How can a small helical protein cover a long run of leucines, isoleucines and valines while accommodating the charged side chains among them? That was the problem posed by this site on a bacterial methyltransferase type 11 domain-containing protein. All structures and binding effects here were computed, not measured.

Target sequence: MDWFLYLLEKLIHNLRLKLRSVSQITPNRFTNRKIIKLDLGCGGVKQKGFIGIDAILGPRVDLEYNLELGIPFPENSISEIYTSHFLEHLPDQKALFLLKEIKRVLKTNGKLTIVVPDLESSMQKFLKMSEKDKWSFGWQWIFGNQKKEYEFHKTGFSKNRIKNLLKKNKFKNIKIESSNKNIPSLIIRATI

Starting minibinder: SREALRARIERIKQNAEDSTEDTRVVHDEVRDSGPSKALERELQADIDILRGIVAIADALLAAL

The two are predicted to dock like this:
């Protein structure tokens, strides 16, 4: 009995927290902006001139929101979306859903920039690492920094995979660059 | 105690009823002028859960 009542109390509490977050983003709060740019999963560093959205509070987070629920903006209302090292932290189906939501909210000719780890390049480089380097840092290129659960990599992308996903969602002018500064990464730019 | 148990269940019921009404208000606002059908569906699911908790609380109170 006591455990069961605790679960009911916890569920009500969690739904109250969700409602409070949602009530802060109703449509009337955004109607005064002519040009809206979103930084999805911004963490501690946000693109200048963007609205930072993250479920984890931080100094650059303008909107505390769980993007697994979708993007809290109307269709055809956003000029530009930037997301860096975020999609790989979502469950795979949620990452796919977020791409559909990005297409829904972007205006015609809206711009998209995605930065994600390059899973294929990371694996190729991992195989060439010394045994020490593999387990010191190389494995984290693939599985993420796992100090907190939100740092886990829950899905992965190759150049071909992200290209095909963007085509499926009707993005155009798809350009993909590789970056090898720290972690092997893909930088993807596209438009609607 | 049975008195404490009854009071706790009654408080759960009241909190779920209050949360249902508050969620319904926001749900209706999202439905009528909201940014996304996905959000509307999530709020409807939350209403259904809260109504289920009220029903469970009623059944528990009746068993006391």
């Amino acid at each position: 009995m006591d455990w069961f009542l605790y679960l009911l109390e916890k569920l009500i509490h969690n739904l109250r927290l969700k409602l409070r977050s949602v009530s802060q983003i109703t449509p009337n709060r955004f109607t005064n902006r002519k040009i809206i740019k979103l930084d999805l999963g911004c963490g501690g560093v946000k693109q200048k001139g963007f609205i930072g959205i993250d479920a984890i509070l931080g100094p650059r987070v303008d909107l505390e929101y769980n993007l697994e629920l979708g993007i809290p903006f109307p269709e055809n209302s956003i000029s530009e979306i930037y997301t860096s090292h975020f999609l790989e932290h979502l469950p795979d189906q949620k990452a796919l859903f977020l791409l559909k939501e990005i297409k829904r909210v972007l205006k015609t000719n809206g711009k998209l920039t995605i930065v994600v780890p390059d899973l294929e390049s990371s694996m190729q480089k991992f195989l060439k690492m010394s045994e020490k380097d593999k387990w010191s840092f190389g494995w984290q290129w693939i599985f993420g920094n796992q100090k907190k659960e939100y740092e886990f990599h829950k899905t992965g992308f190759s150049k071909n995979r992200i290209k095909n996903l963007l085509k499926k969602n009707k993005f155009k002018n798809i350009k993909i660059e590789s970056s090898n500064k720290n972690i092997p990464s893909l930088i993807i730019r596209a438009t609607i | 105690s049975r008195e404490a148990l009854r009071a706790r269940i009654e408080r759960i019921k009241q909190n779920a009823e209050d949360s249902t009404e508050d969620t319904r208000v926001v749900h209706d606002e999202v439905r009528d002028s909201g940014p996304s059908k996905a959000l509307e569906r999530e709020l409807q699911a939350d209403i259904d859960i809260l109504r289920g908790i009220v029903a469970i609380a009623d059944a528990l109170l009746a068993a006391l």

Trial 1 made S19P and T23I in the binder's first helix, where Ser19 lay against target Arg16 and Thr23 against target Leu19. Predicted binding was weaker than for the starting design. Both replacements kept those partners, but binder Val26 and Leu39 lost their contacts with target Leu19 and Val22. Proline may have distorted the helix, although it was not tested alone.

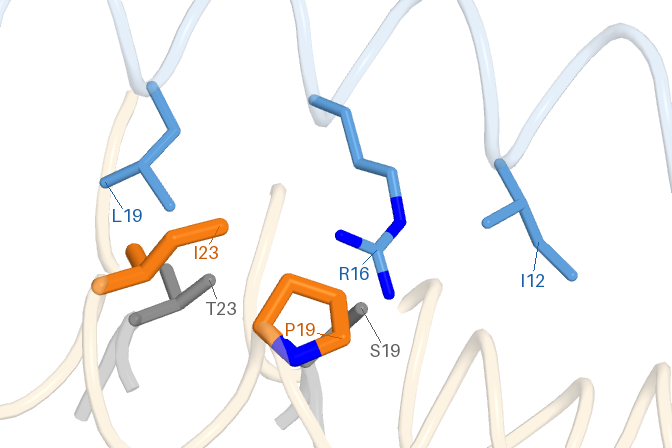
S19P and T23I near target Ile12, Arg16 and Leu19, with old side chains gray, new ones orange and target residues blue. Only one of the repeated predictions is pictured each time, with dashes for its possible hydrogen bonds; the text goes by what most predictions agree on, which may be fewer bonds.

Trial 2 paired P35A with D46E. The binder's loop residue Pro35 had touched target Pro74 and made a backbone hydrogen bond to Arg104, while Asp46, in the second helix, met target Leu15 and formed a salt bridge with Lys18. Predicted affinity fell. Only the packing of position 46 against Lys18 disappeared, with the salt bridge intact, so the contacts explained little.

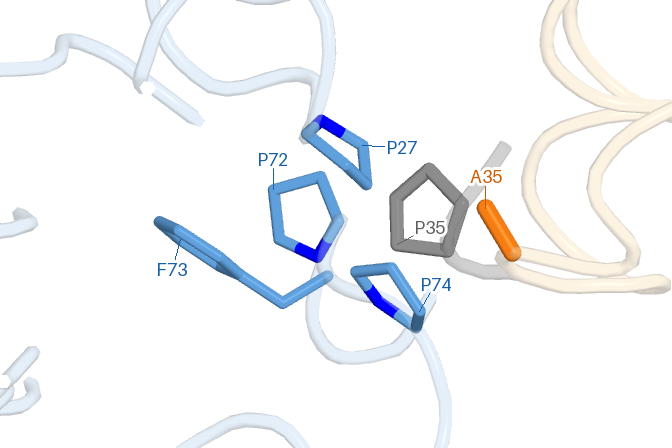
P35A beside target Pro72, Phe73 and Pro74.

In trial 3, D18L and D22G replaced aspartates that only grazed target Arg16 and Leu19, respectively. Predicted affinity was about the same, and the starting design remained the running best. The new residues were just as peripheral, which probably explained the tolerance.

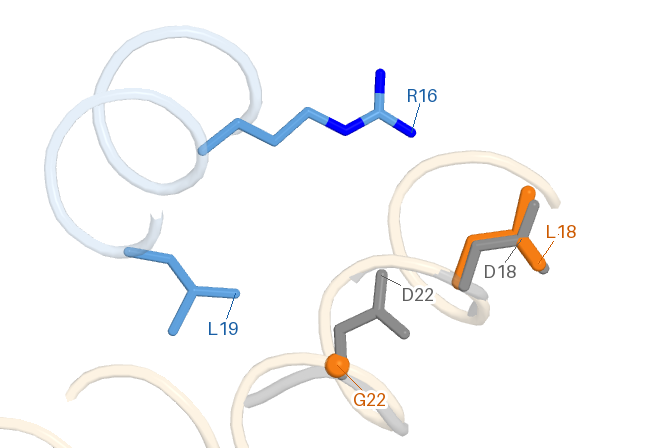
D18L and D22G near target Arg16 and Leu19.

Trial 4 tested S19T alone, at the serine facing target Arg16. Predicted binding hardly changed, and the substitution was not kept. Threonine preserved the packing and added a hydrogen bond to Arg16, perhaps worth little in competition with water.

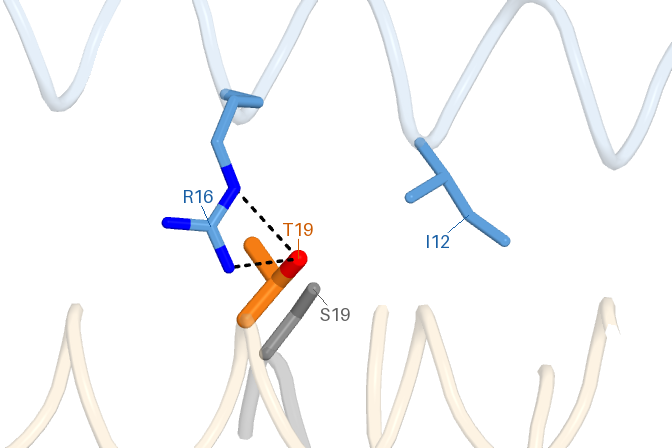
S19T with target Ile12 and Arg16.

Trial 5 combined D22L, at the edge of target Leu19, with L50F, whose leucine rested on target Leu15. The variant was predicted to bind worse. Leu22 reached target Leu19 and Leu69, and Phe50 added target Ile12, but binder Ala16 and Asp46 lost their hold on Ile12 and Leu15. The added bulk may have displaced existing packing.

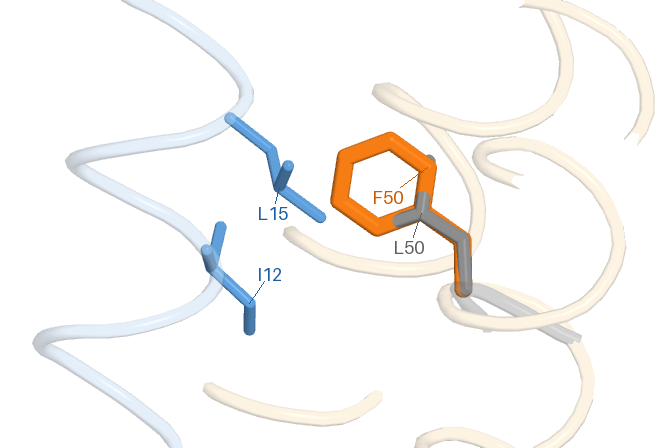
L50F near target Ile12 and Leu15, with the old binder laid onto the new pose.

Trial 6 introduced I12G, A16S and A38S. Binder Ile12 had covered target Leu5 and Glu9, Ala16 sat against target Ile12, and Ala38 brushed target Leu69 and Phe97. Predicted affinity fell sharply, leaving no reliable bound structure to inspect. Removing a hydrophobic side chain and putting a hydroxyl against a nonpolar surface were both plausible causes.

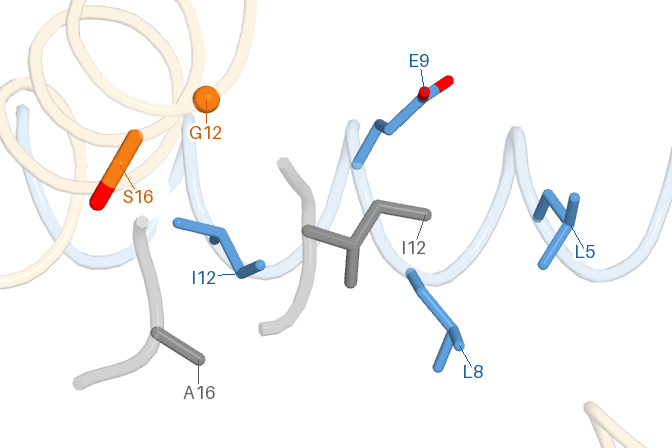
I12G and A16S laid onto the earlier pose, near target Leu5, Leu8, Glu9 and Ile12.

Trial 7 repeated A16S, opposite target Ile12, alongside L5F and L43K. Binder Leu5 had skimmed target Met1 and Leu5, and binder Leu43 had skimmed target Leu19 and Val22. Predicted binding was far weaker, and again the binder could not be placed with confidence. The shared serine was a suspect, but so was a lysine near hydrophobic residues.

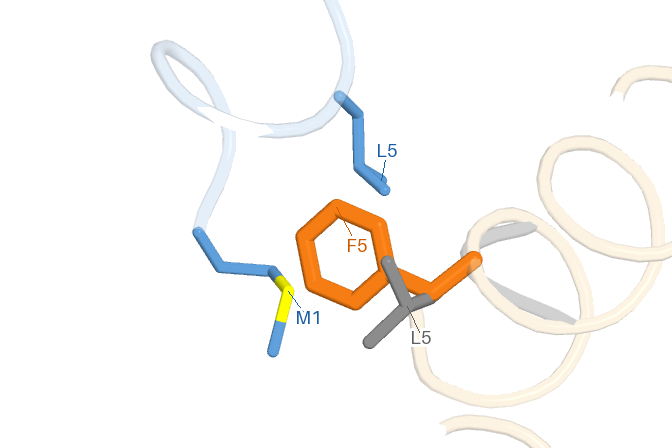
L5F laid onto the earlier pose, beside target Met1 and Leu5.

Trial 8 enlarged two alanines with A16W, against target Ile12, and A38L, near target Leu69 and Phe97. This was expected to reduce affinity greatly, and no dependable complex emerged. Every variant replacing Ala16 fared badly, suggesting a tight nonpolar fit, though each carried other substitutions.

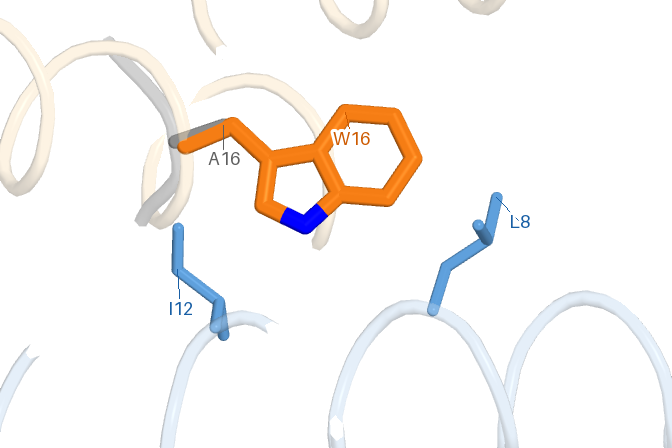
A16W with target Leu8 and Ile12.

Trial 9 brought V26T, P35I and E42Q. Val26 had contacted target Leu19, Pro35 had engaged target Pro74 and Arg104, and Glu42 had paired with target Lys18. Predicted affinity rose, and all three entered the running best. Ile35 settled among target Ile25, Asn28, Pro72 and Phe73, binder Thr26 added target Val22, and Gln42 traded the salt bridge for a hydrogen bond to the backbone of target Leu69. Binder Glu29 also gained a hydrogen bond to target Thr26. Filling the largely nonpolar patch around Ile35 probably helped, but no substitution was isolated.

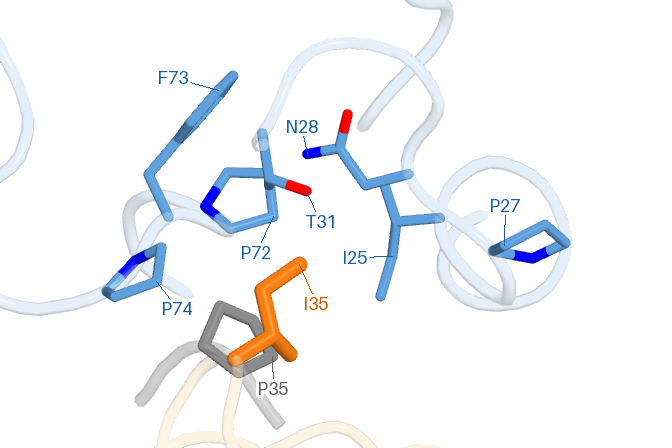
P35I among target Ile25, Asn28, Thr31, Pro72 and Phe73.

Trial 10 applied N15D, Q42D and L43F to that design, at residues contacting target Ile12, Leu69 and Val22, respectively. Predicted affinity was lower. Asp15 kept its partner, Asp42 paired with target Lys18 in place of Leu69, and Phe43 added target Leu19, while binder Thr23 and Thr26 each lost some packing. The missing backbone hydrogen bond or crowding by the ring could have been responsible.

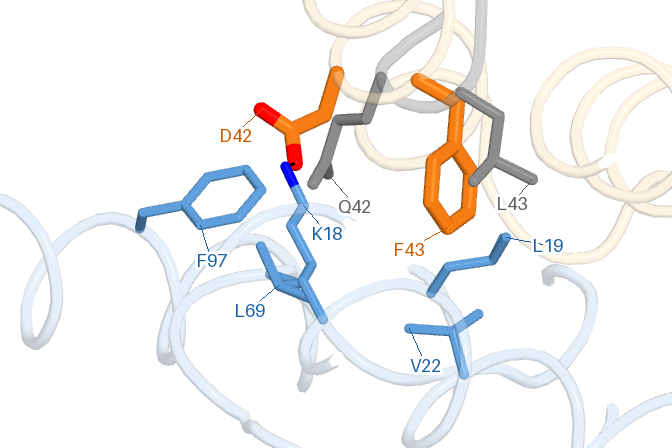
L43F and Q42D near target Lys18, Leu19, Val22 and Leu69.

Trial 11 made N15L, facing target Ile12, plus L39V and L43Y, at two leucines touching target Val22. The result was predicted to bind much worse. Binder Leu15 stayed on Ile12, and Tyr43 reached target Leu19 and the Lys18 backbone, but Val39 made no lasting contact, and binder Glu29 and Gln42 lost their hydrogen bonds. Shortening one side chain while enlarging its neighbor likely upset the local fit.

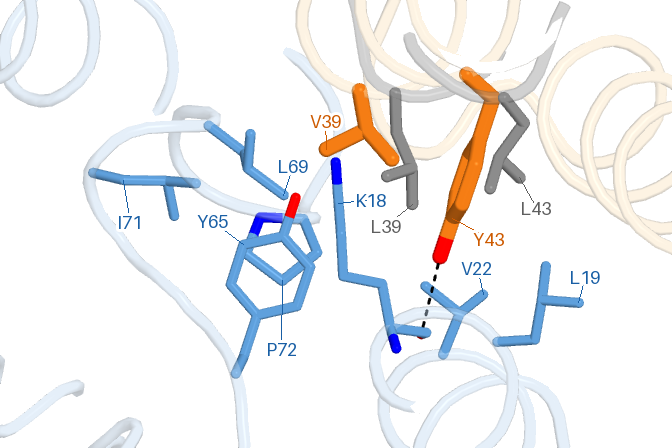
L43Y and L39V near target Lys18, Leu19, Val22 and Leu69.

Trial 12 used I35E and Q42E, changing the isoleucine in the target's Ile25 and Phe73 patch and the glutamine bonded to target Leu69. Predicted binding was weaker. Glu35 found no stable partner, and Glu42 returned to target Lys18. Charge presumably suited the patch poorly, and glutamate lacks glutamine's hydrogen bond donor.

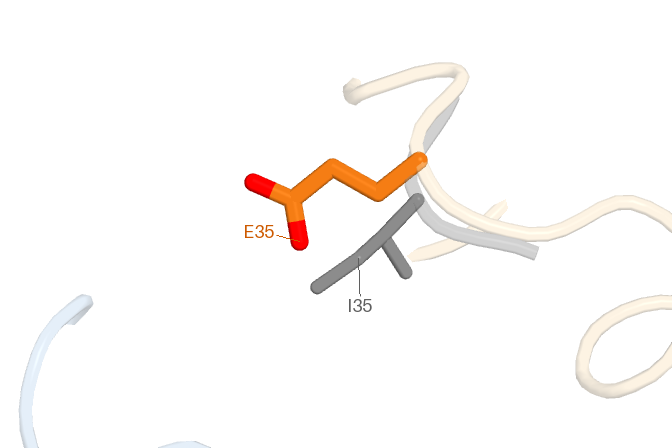
I35E, with the old binder laid onto the new pose.

Trial 13 isolated N15D, at the asparagine against target Ile12. Predicted affinity was essentially unchanged, and Asn15 stayed. Aspartate made the same contact, which pointed to Q42D, L43F or both as the liability in trial 10.

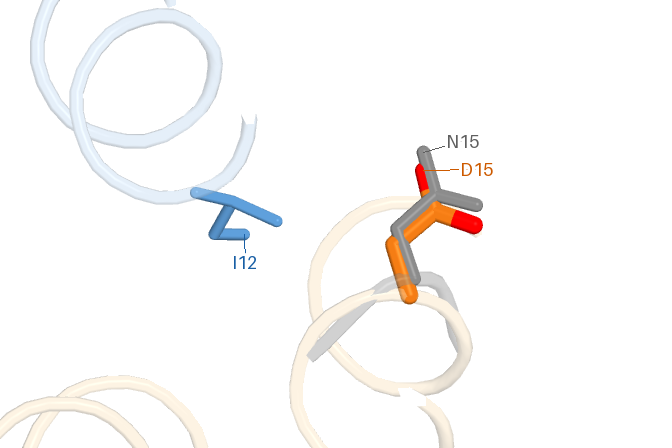
N15D beside target Ile12.

Trial 14 joined S19T with E29K, at residues hydrogen bonded to target Arg16 and Thr26, respectively. The pair was expected to enhance affinity and was carried forward. Thr19 kept its bond and added packing against Arg16, while Lys29 lost its bond but still touched target Thr26. S19T had been neutral earlier, so the charge reversal may have helped, although the background had also changed.

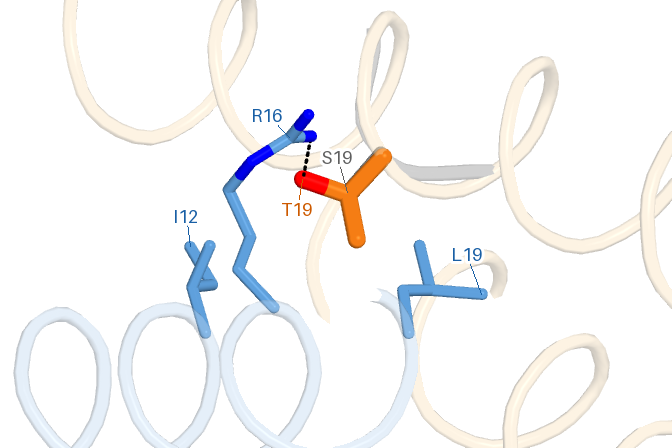
S19T with target Ile12, Arg16 and Leu19.

In trial 15, A38P replaced an alanine that scarcely reached target Phe97. Predicted binding was stronger, and the proline joined the running best. Pro38 rested against target Arg104. Proline is often tolerated near the start of a helix, and here it may also have steadied the exit from the loop.

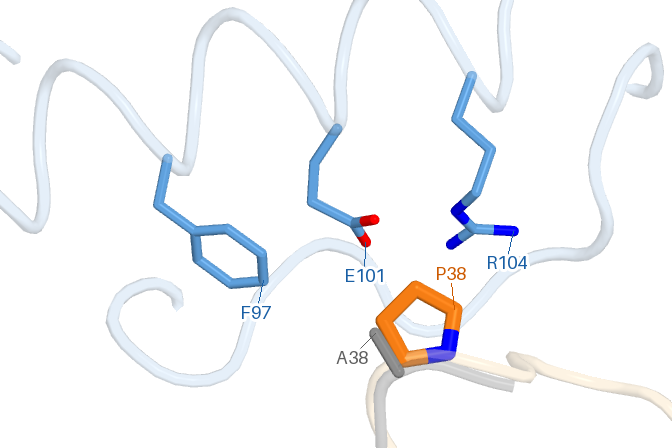
A38P near target Phe97, Glu101 and Arg104.

Trial 16 combined T19Q, S36K and L60V. Thr19 had engaged target Arg16, Ser36 had brushed target Ile71, Glu101 and Arg104, and Leu60 had covered target Met1. Predicted affinity was far lower. Gln19 retained Arg16, but Lys36 had no consistent partner, Val60 hardly reached Met1, and the binder shifted, losing the salt bridge from its Asp22 to target Arg16. Weaker anchoring at Met1 may have contributed.

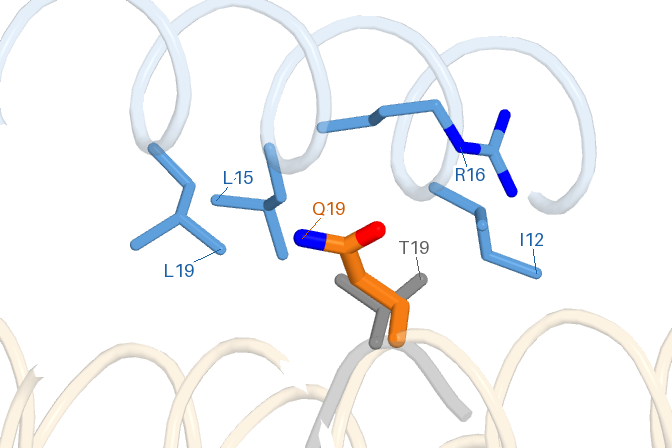
T19Q among target Ile12, Leu15, Arg16 and Leu19.

Trial 17 made L5E, L39I and I53R. Binder Leu5 had lightly touched target Met1 and Leu5, Leu39 met target Val22, and Ile53 lay on target Leu11 and Ile12. The variant was predicted to bind worse. Ile39 added target Pro72 and Glu5 remained marginal, but Arg53 turned toward target Phe4 and Leu8, and binder Arg8 lost its salt bridge to target Glu9. Placing a charge in this hydrophobic strip was a likely cost.

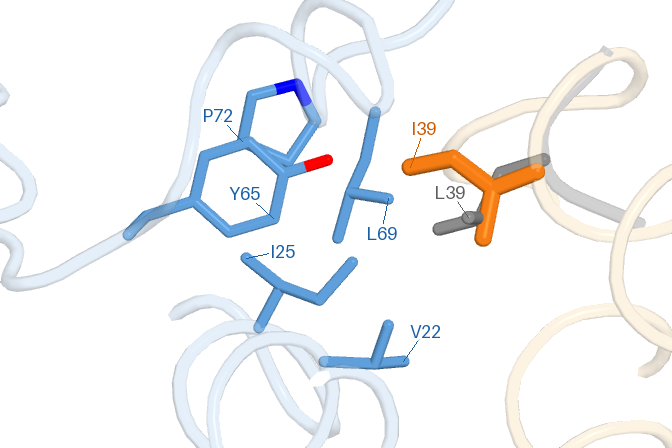
L39I near target Val22, Ile25 and Pro72.

The overall best came from trial 15 and carried S19T, V26T, E29K, P35I, A38P and E42Q. It was predicted to bind far better than the starting design, with a confidently modelled interface.

Final sequence: SREALRARIERIKQNAEDTTEDTRVTHDKVRDSGISKPLERQLQADIDILRGIVAIADALLAAL

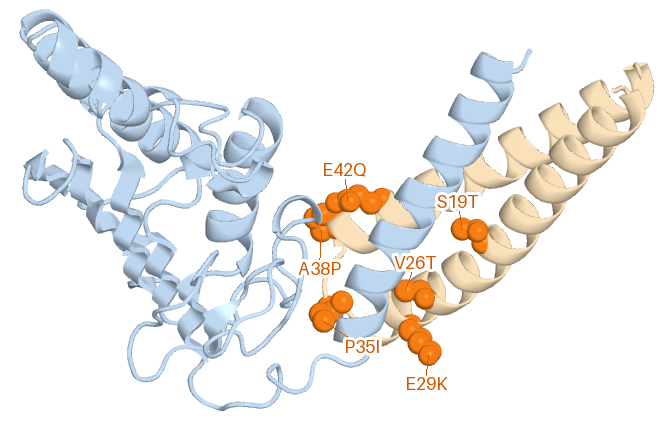
The final complex, with the target pale blue, the binder pale orange and substituted side chains as orange spheres.

For this target, the predictions favored an aliphatic binder face, with Ile9, Ile12, Leu39, Ile49, Leu50, Ile53, Ile56 and Leu60 covering the target from Met1 to Val22 and a small alanine at position 16. Around it, binder Arg8 paired with target Asp2 and Glu9, binder Thr19 and Asp22 engaged target Arg16, and binder Asp46 paired with target Lys18. Near the binder's loop, they favored a branched hydrophobic residue at 35, proline at 38 and a neutral amide at 42, though only the proline was tested alone. They disfavored combinations that put charges on nonpolar patches, aromatic rings at 43 or 50, shorter side chains at 12, 39 or 60, or proline in the middle of a helix.